# Reading a Minibinder Interface on a DinB-like Domain, One Replacement at a Time

The target was a DinB-like domain-containing protein from Actinomycetes.

Target sequence: MADMIVPDPVTRDILAAFENVRYQLFGRLEGLTDAEYHWEPVGDCIGIRPGDDGLFRVATLFPESSPEAPDPVTTIAWRIWHIGNLCLRGYVIYLFDDVPDYGDRDVWPGTAKEGIQALAEDWEHFISRIAALGDKRLLAPIGMGPGGWADETYLKLALHALKEVTHHGGEIGLLRDLYLREGV

Starting binder sequence: GRRKLARYEMARLFYRLAKAKRKGEDLKEVIADFLGTDDPEEIEDELDYFENMTLDEFMELIR

Computed backbone of the complex, before any changes:
Amino acid sequence: MADMIVPDPVTRDILAAFENVRYQLFGRLEGLTDAEYHWEPVGDCIGIRPGDDGLFRVATLFPESSPEAPDPVTTIAWRIWHIGNLCLRGYVIYLFDDVPDYGDRDVWPGTAKEGIQALAEDWEHFISRIAALGDKRLLAPIGMGPGGWADETYLKLALHALKEVTHHGGEIGLLRDLYLREGV
Amino acid sequence: GRRKLARYEMARLFYRLAKAKRKGEDLKEVIADFLGTDDPEEIEDELDYFENMTLDEFMELIR
Repeated sequence: MADMIVPDPVTRDILAAFENVRYQLFGRLEGLTDAEYHWEPVGDCIGIRPGDDGLFRVATLFPESSPEAPDPVTTIAWRIWHIGNLCLRGYVIYLFDDVPDYGDRDVWPGTAKEGIQALAEDWEHFISRIAALGDKRLLAPIGMGPGGWADETYLKLALHALKEVTHHGGEIGLLRDLYLREGV
Repeated sequence: GRRKLARYEMARLFYRLAKAKRKGEDLKEVIADFLGTDDPEEIEDELDYFENMTLDEFMELIR
């Protein structure tokens, strides 16, 4: 019975999980406006803001400098940057060999449309590399990275990325729901 | 020393250092430029932090 040979079942199931999250998240992002993208639901919110050169960048400081202060609330723009640039793109850049030249990584789009396009690109770049690994390489040590990262598996990396896009994707959806009900 | 970077700024510095290390660039210069400091103790502390951070610690940093 030839069907007992199932190539790369772990990779297949991980990719399916990512596709399910991608479908849900990008569905929640349809029609997102720049006002929603930059909405600050509370004071002292952290977002993506223009610098003196007109390019948008992540705000860098907690307002209070205390490590004991609670994390600030962040915008939809910031959360899209977080999962796209900080997580997915970051993992592509230094834990894989054949990586794109992303140019200036400190810049992130200031419009909803371009931010969503950047997230989609970072998503595709990460997923294509996970897919190319196959189960054998996925379950093996990464073999690069600082600290003990070289001894960790790509499976661990993929599972963390899945958690990040799922968790913050839910936060993005909730923020949009709150924005749409703000006047209540 | 200046240790008040937001968690996500520390993650950005970490990742920039990882790429610079692959390219053979001077990591202390990257740290100095990113932090805006010329304090050698602060630079050495950050380099030490980078070189010893585990993947679990990084994942917690960017939660």

The structures, and the direction of every change in binding, were predicted by computation and never confirmed by measurement.

## Trial 1: Y15I

The first replacement, Y15I, lay in the binder's first helix, and its predicted effect was positive. Tyr15 had packed against the target's Gly90, Tyr94 and Arg105. Ile15 kept Gly90 and Tyr94 but exchanged Arg105 for Ile93. A plausible reason is that a purely aliphatic side chain suited this greasy patch better than one carrying a hydroxyl. Elsewhere, binder Ala6 gained packing on target Leu61, and binder Asp56 no longer sat close to the like-charged Glu152 of the target. The design with Ile15 became the reference.

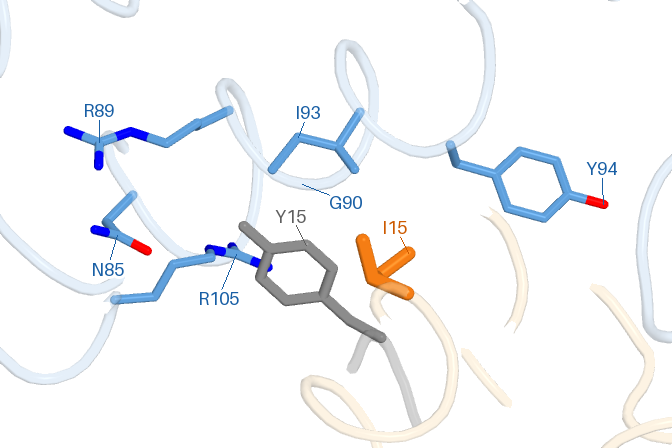
Close-up of Y15I, with the old side chain in gray, the new one in orange, and target residues including Gly90, Ile93, Tyr94 and Arg105 in blue. Dashes in these pictures mark polar contacts in a single prediction; the text goes by what most predictions agree on, which may be fewer bonds.

## Trial 2: L55M

In the binder's last helix, L55M replaced one hydrophobic residue with another, and the modelled interaction got stronger. Leu55 had packed on the target's Trp149, Glu152 and Lys156. Met55 held all three and also reached Leu157. The longer, unbranched side chain probably covered more of the target's surface without giving up its nonpolar character. Binder Tyr8, far off in the first helix, also picked up packing on target Thr60. Met55 was carried forward in the new reference.

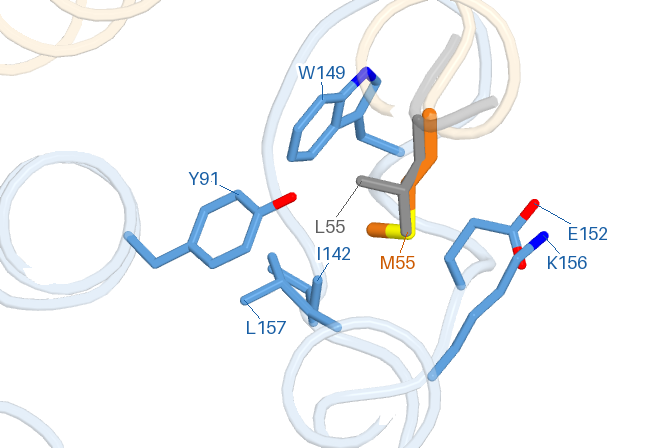
Close-up of L55M beside target residues Trp149, Glu152, Lys156 and Leu157.

## Trial 3: Y8I, F50L, M59E and I62Q

Four replacements were made together: Y8I in the first helix, F50L in the third, and M59E and I62Q in the last. The combination underperformed the reference in silico. Ile8 kept target Trp78 and Trp81 but lost Thr60 and Leu86. Leu50 gave up Phe50's packing on target Pro146, though its backbone bonded to that of Gly147. Glu59 formed a salt bridge with target Lys163, yet lost Lys156 and sat near the like-charged Glu164. Gln62 gained a hydrogen bond to target Tyr91 while losing its backbone bond to His82. Overall, the set probably exchanged too much hydrophobic packing for polar contacts, but the trial could not say which replacement mattered most. The reference stayed as it was.

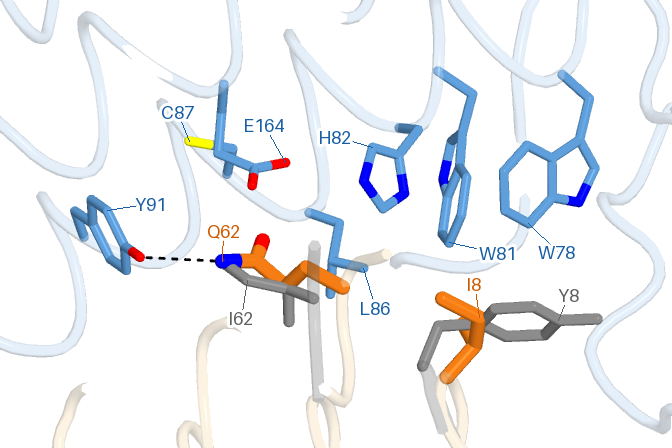
Close-up of Y8I and I62Q, with target residues including Trp78, Trp81, His82, Leu86 and Tyr91.

## Trial 4: R12Y, M55K, F58I and I62L

This trial joined R12Y in the first helix to M55K, F58I and I62L in the last. Predicted binding was weaker than the reference's. Tyr12 packed on target Leu86 and Arg105, but the salt bridge from Arg12 to target Asp106 was gone. Lys55 paired with target Glu152 and lost its contacts with Trp149, Lys156 and Leu157. Ile58 kept Trp149 but moved from Tyr91 to Pro146, and Leu62 lost the packing of Ile62 on Leu86, Cys87 and His160. One likely contributor was the positive charge of Lys55 beside the target's own Lys156, though the four effects could not be separated. The reference was retained.

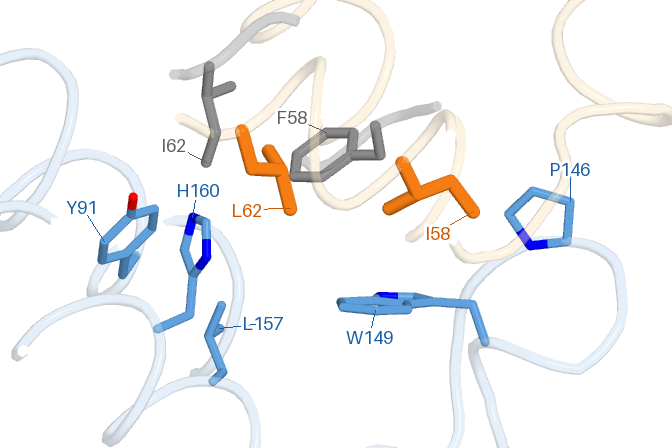
Close-up of F58I and I62L, the old binder laid onto the new pose, near target residues Tyr91, Pro146, Trp149, Leu157 and His160.

## Trial 5: E9R

E9R reversed a charge near the start of the first helix, and predicted affinity was about the same. Glu9 had made only slight contact with target Thr60, and Arg9 did no more. The one other change was that binder Tyr8 lost its packing on Thr60. With so little contact before or after, the side chain's charge probably had little to act on. The reference did not change.

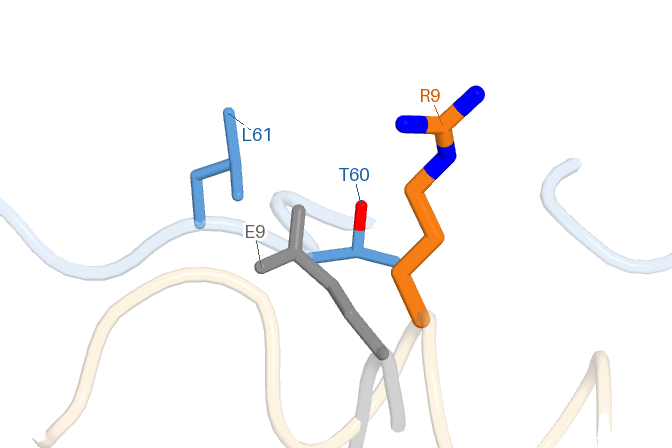
Close-up of E9R near target residues Thr60 and Leu61.

## Trial 6: A6F

A6F placed a large aromatic residue in the loop leading into the first helix, and the new design outperformed the reference in silico. The direct contacts explained little of this: Ala6 had grazed target Thr60, and Phe6 only grazed Leu61. Around it, binder Lys4 gained packing on target Asp71, Leu5 on Phe62 and Glu9 on Thr60, while Tyr8 lost Thr60 and Arg12 lost its salt bridge with Asp106. The added hydrophobic bulk may have helped this edge settle, but that remains a tentative reading. Phe6 entered the reference.

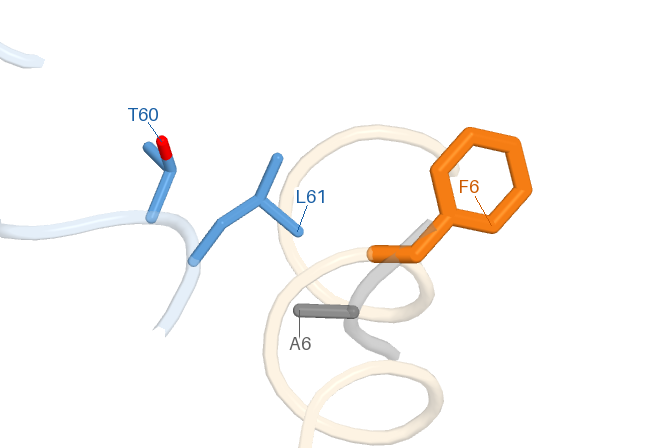
Close-up of A6F near target residues Thr60 and Leu61.

## Trial 7: I62T

Tested alone in the last helix, I62T made the modelled interaction weaker. Ile62 had packed on target Leu86 and His160 while its backbone bonded to His82. Thr62 kept that backbone bond, added another to His168, and formed a side-chain hydrogen bond with His160, but its packing on Leu86 and His160 disappeared. The smaller, more polar side chain probably could not repay the lost hydrophobic contact, even with extra hydrogen bonds. Ile62 therefore stayed in the reference.

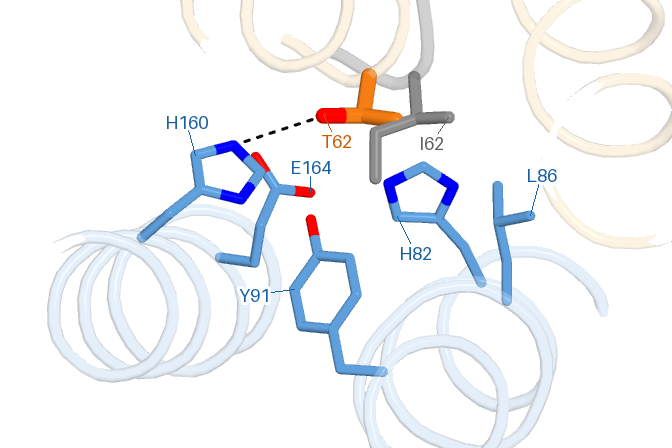
Close-up of I62T, with target residues including His82, Leu86 and His160.

## Trial 8: E9Q

E9Q removed the negative charge at position 9 in the first helix, with almost no predicted effect on binding. Glu9 had packed on target Thr60. Gln9 did the same and added side-chain hydrogen bonds to the backbone of Ala59 and to Asp106. Binder Arg12 also regained its salt bridge with Asp106, while Lys4 and Leu5 lost their packing on Asp71 and Phe62. These gains and losses may have roughly cancelled. The reference was left alone.

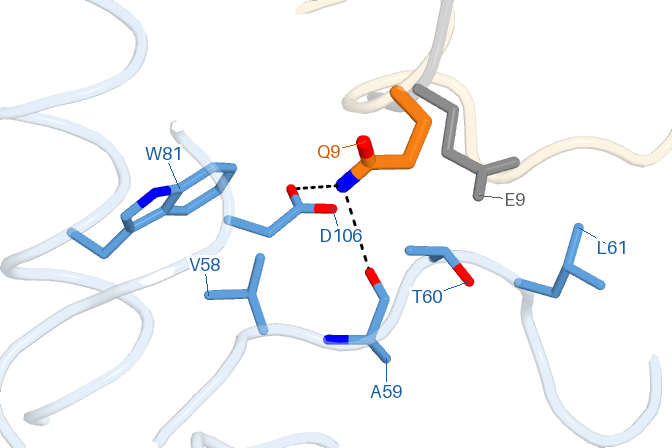
Close-up of E9Q, with target residues including Ala59, Thr60 and Asp106.

## Trial 9: F14P

F14P put a proline within the first helix, and predicted affinity was far lower. Phe14 had packed on the target's Tyr94, Pro146 and Trp149; Pro14 made only faint contact with Tyr94. The loss of a large aromatic side chain from an aromatic-rich patch is a likely reason, and proline's poor fit within a helix may have added to it. The reference kept Phe14.

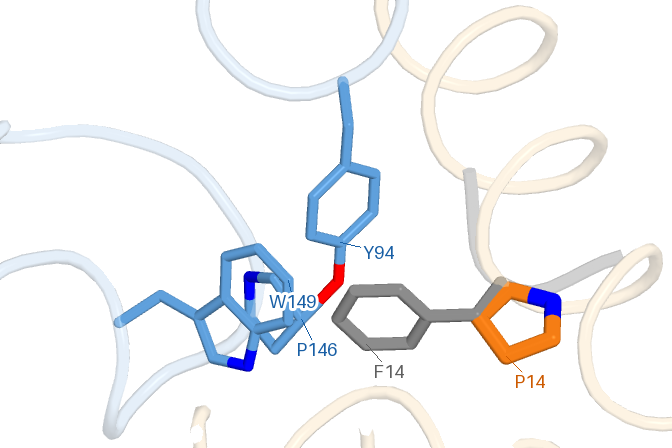
Close-up of F14P beside target residues Tyr94, Pro146 and Trp149.

## Trial 10: L5V, R12Y, D56N and R63V

Here L5V in the leading loop and R12Y in the first helix were combined with D56N in the last helix and R63V in the tail. Predicted binding was much weaker. Val5 lost target Phe62 and barely met Leu61. Tyr12 kept Arg105 and added Leu86. Asn56 replaced a salt bridge to target Lys156 with a hydrogen bond, and Val63 lost the backbone bond that Arg63 had made to His168. Shared among these changes, the loss of charge pairing and of hydrophobic bulk offers a reasonable but unproven explanation. The reference remained in place.

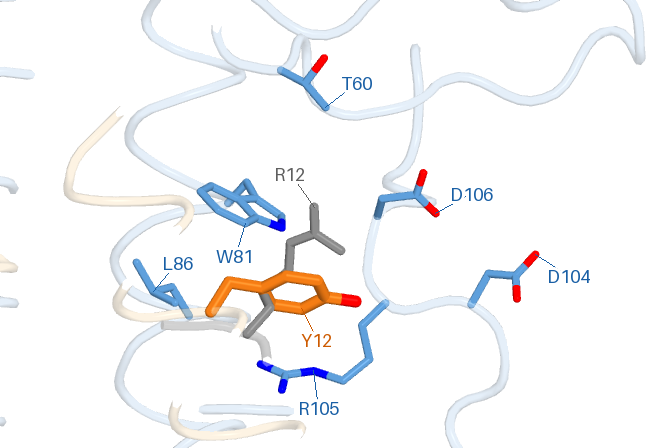
Close-up of R12Y, with target residues including Leu86, Arg105 and Asp106.

## Trial 11: R2S, Y8L, E51Y and M59D

R2S in the loop, Y8L in the first helix, E51Y in the third and M59D in the last were introduced together, and the predicted effect was strongly negative. The binder's pose also shifted, which blurred any residue-by-residue account. Ser2 had no steady target contact. Leu8 kept Trp78 but lost His82 and Leu86, and Tyr51 lost the backbone pairing with Gly147. Asp59 formed a salt bridge with target Lys163 but dropped Lys156 and Leu157 and came close to Glu164. Negative charge near Glu164 was probably unhelpful, though only as one part of the whole. The reference stood.

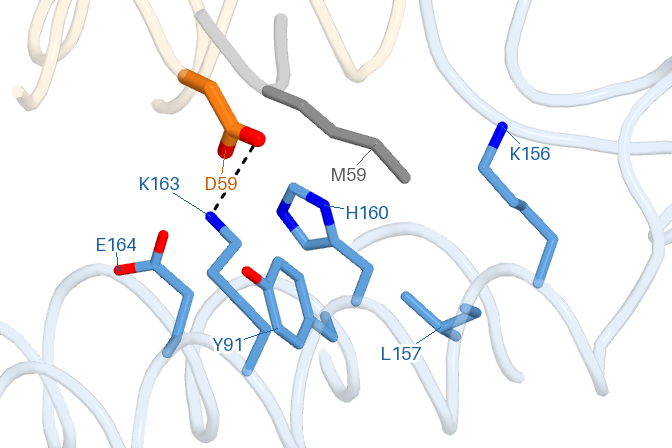
Close-up of M59D, with target residues including Lys156, Leu157, His160, Lys163 and Glu164.

## Trial 12: A18P

A18P set a proline in the middle of the first helix, and in silico it fell far short of the reference. Contact at the site actually grew: Ala18 had packed on target Tyr94, whereas Pro18 touched Tyr94, Gly145 and Pro146. Farther away, binder Lys19 lost its packing on Ile93, and Lys4 and Leu5 lost theirs on Asp71 and Phe62. Since local contact did not fall, the likelier cause is proline's disruption of the helix. Ala18 was kept.

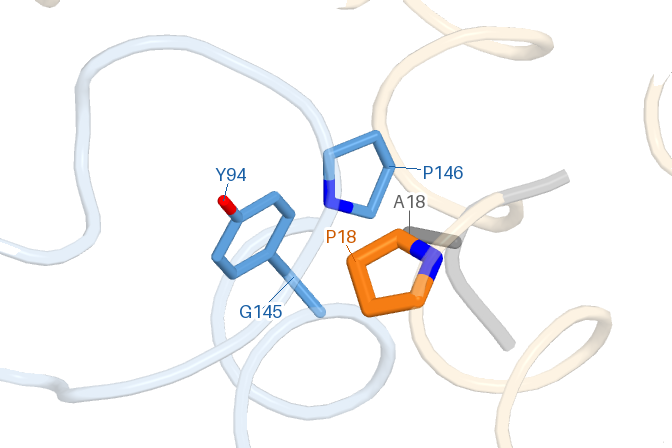
Close-up of A18P beside target residues Tyr94, Gly145 and Pro146.

## Trial 13: E9L

E9L tried a hydrophobic residue at position 9, and predicted binding was essentially unchanged. Glu9 had packed on target Thr60, which Leu9 only brushed. Binder Arg12 regained its salt bridge with Asp106, while Lys4 lost its packing on Asp71. The site probably offered too little contact for a greasy side chain to gain much. The reference was not altered.

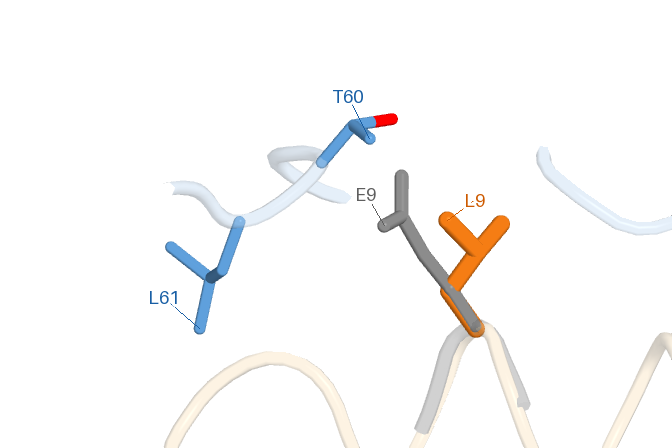
Close-up of E9L near target residues Thr60 and Leu61.

## Trial 14: Y8H, E9Q, R12M and M59F

Three first-helix replacements, Y8H, E9Q and R12M, were joined by M59F in the last helix, and predicted affinity was higher. His8 packed on target Trp78 and Trp81, giving up His82 and Leu86. Gln9 still packed on Thr60 and added a side-chain hydrogen bond to its backbone. Met12 held the Arg105 contact of Arg12, and Phe59 kept all of Met59's partners, Lys156, Leu157 and His160. Preserving that hydrophobic contact with an aromatic ring may have helped, but the gain belongs to the group. All four replacements entered the reference.

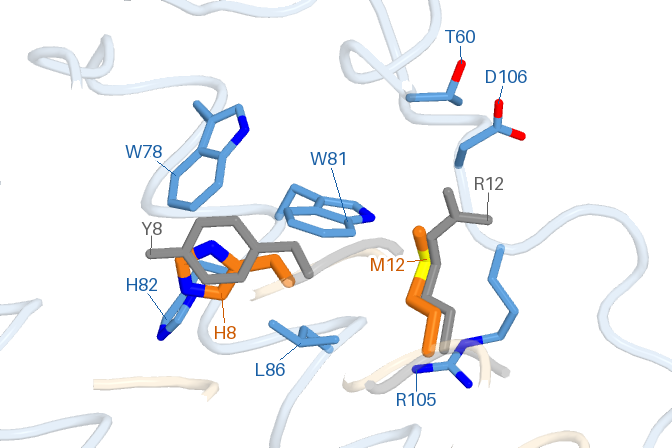
Close-up of Y8H and R12M, with target residues including Trp78, Trp81, His82, Leu86 and Arg105.

## Trial 15: M55E

M55E tested an acidic residue alone at position 55 in the last helix, and predicted binding was weaker. Met55 had packed on target Trp149, Glu152, Lys156 and Leu157. Glu55 lost Leu157 and, although it formed a salt bridge with Lys156, sat close to the like-charged Glu152. That repulsion, together with the lost hydrophobic contact, probably outweighed the new pairing. Met55 stayed in the reference.

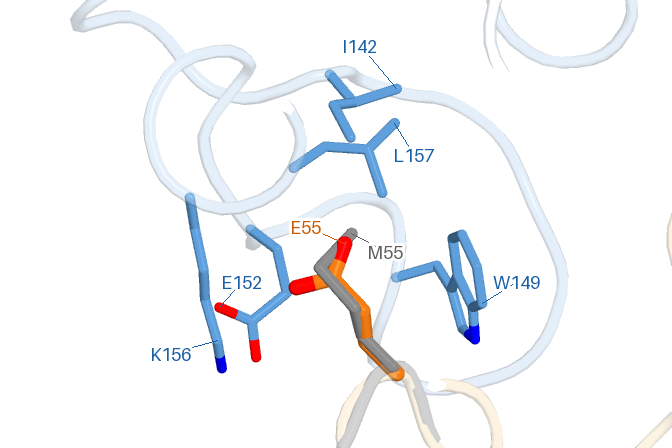
Close-up of M55E, with target residues including Trp149, Glu152, Lys156 and Leu157.

## Trial 16: N52G

N52G stripped the side chain from a third-helix residue, and the modelled interaction was about as strong as before. Asn52 had barely met target Gly147, and Gly52 did the same. Binder Arg22 lost a side-chain hydrogen bond to the backbone of Ile93, with no clear predicted cost. Asn52 probably contributed little through its side chain. The reference was unchanged.

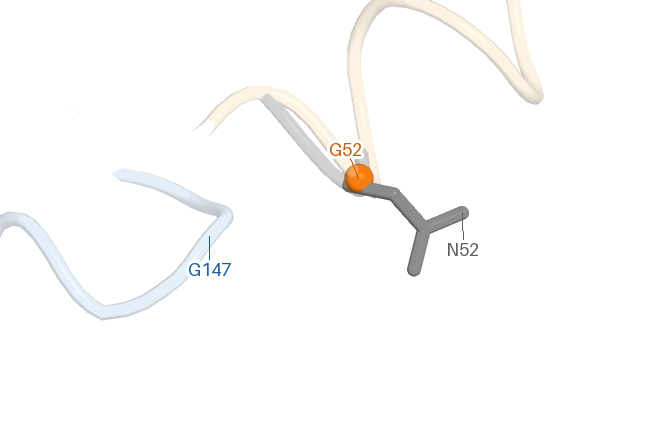
Close-up of N52G near target residue Gly147.

## The final design

The best design was therefore the one from Trial 14, carrying Y15I, L55M, A6F, Y8H, E9Q, R12M and M59F. Its predicted binding was far stronger than the starting design's.

Final binder sequence: GRRKLFRHQMAMLFIRLAKAKRKGEDLKEVIADFLGTDDPEEIEDELDYFENMTMDEFFELIR

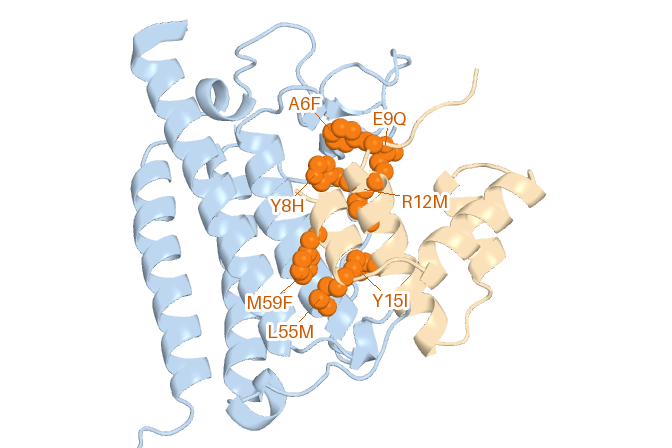
The whole final complex, with the target in pale blue, the binder in pale orange, and the side chains that differ from the start as orange spheres.

## What this target wants from a binder

The predictions favor a hydrophobic core supported by charges at its edges. In the first helix, they favor Phe14 against target Tyr94, Pro146 and Trp149, and Ile15 against Ile93 and Tyr94. In the last helix, they favor Met55 across Trp149 and Leu157, and Ile62 against Leu86 and His160. Glutamate at 55 and threonine at 62 each weakened predicted binding alone, so new polar bonds did not make up for lost packing there.

Position 59 appears to want a large nonpolar side chain: phenylalanine arrived in a successful group, while both acids appeared in weaker ones. Histidine at 8 and methionine at 12 carry the same doubt, having been tested only in company. Phe6 helped alone, for reasons the contacts leave open.

Around this core, Arg7 with target Asp71, Arg22 with Asp97 and Asp56 with Lys156 formed matching charge pairs that seem worth keeping, though none was tested alone. Positions 9 and 52 looked tolerant and offer room for other design needs. Above all, the predictions argue against proline within the first helix, and against acidic side chains facing target Glu152 or Glu164.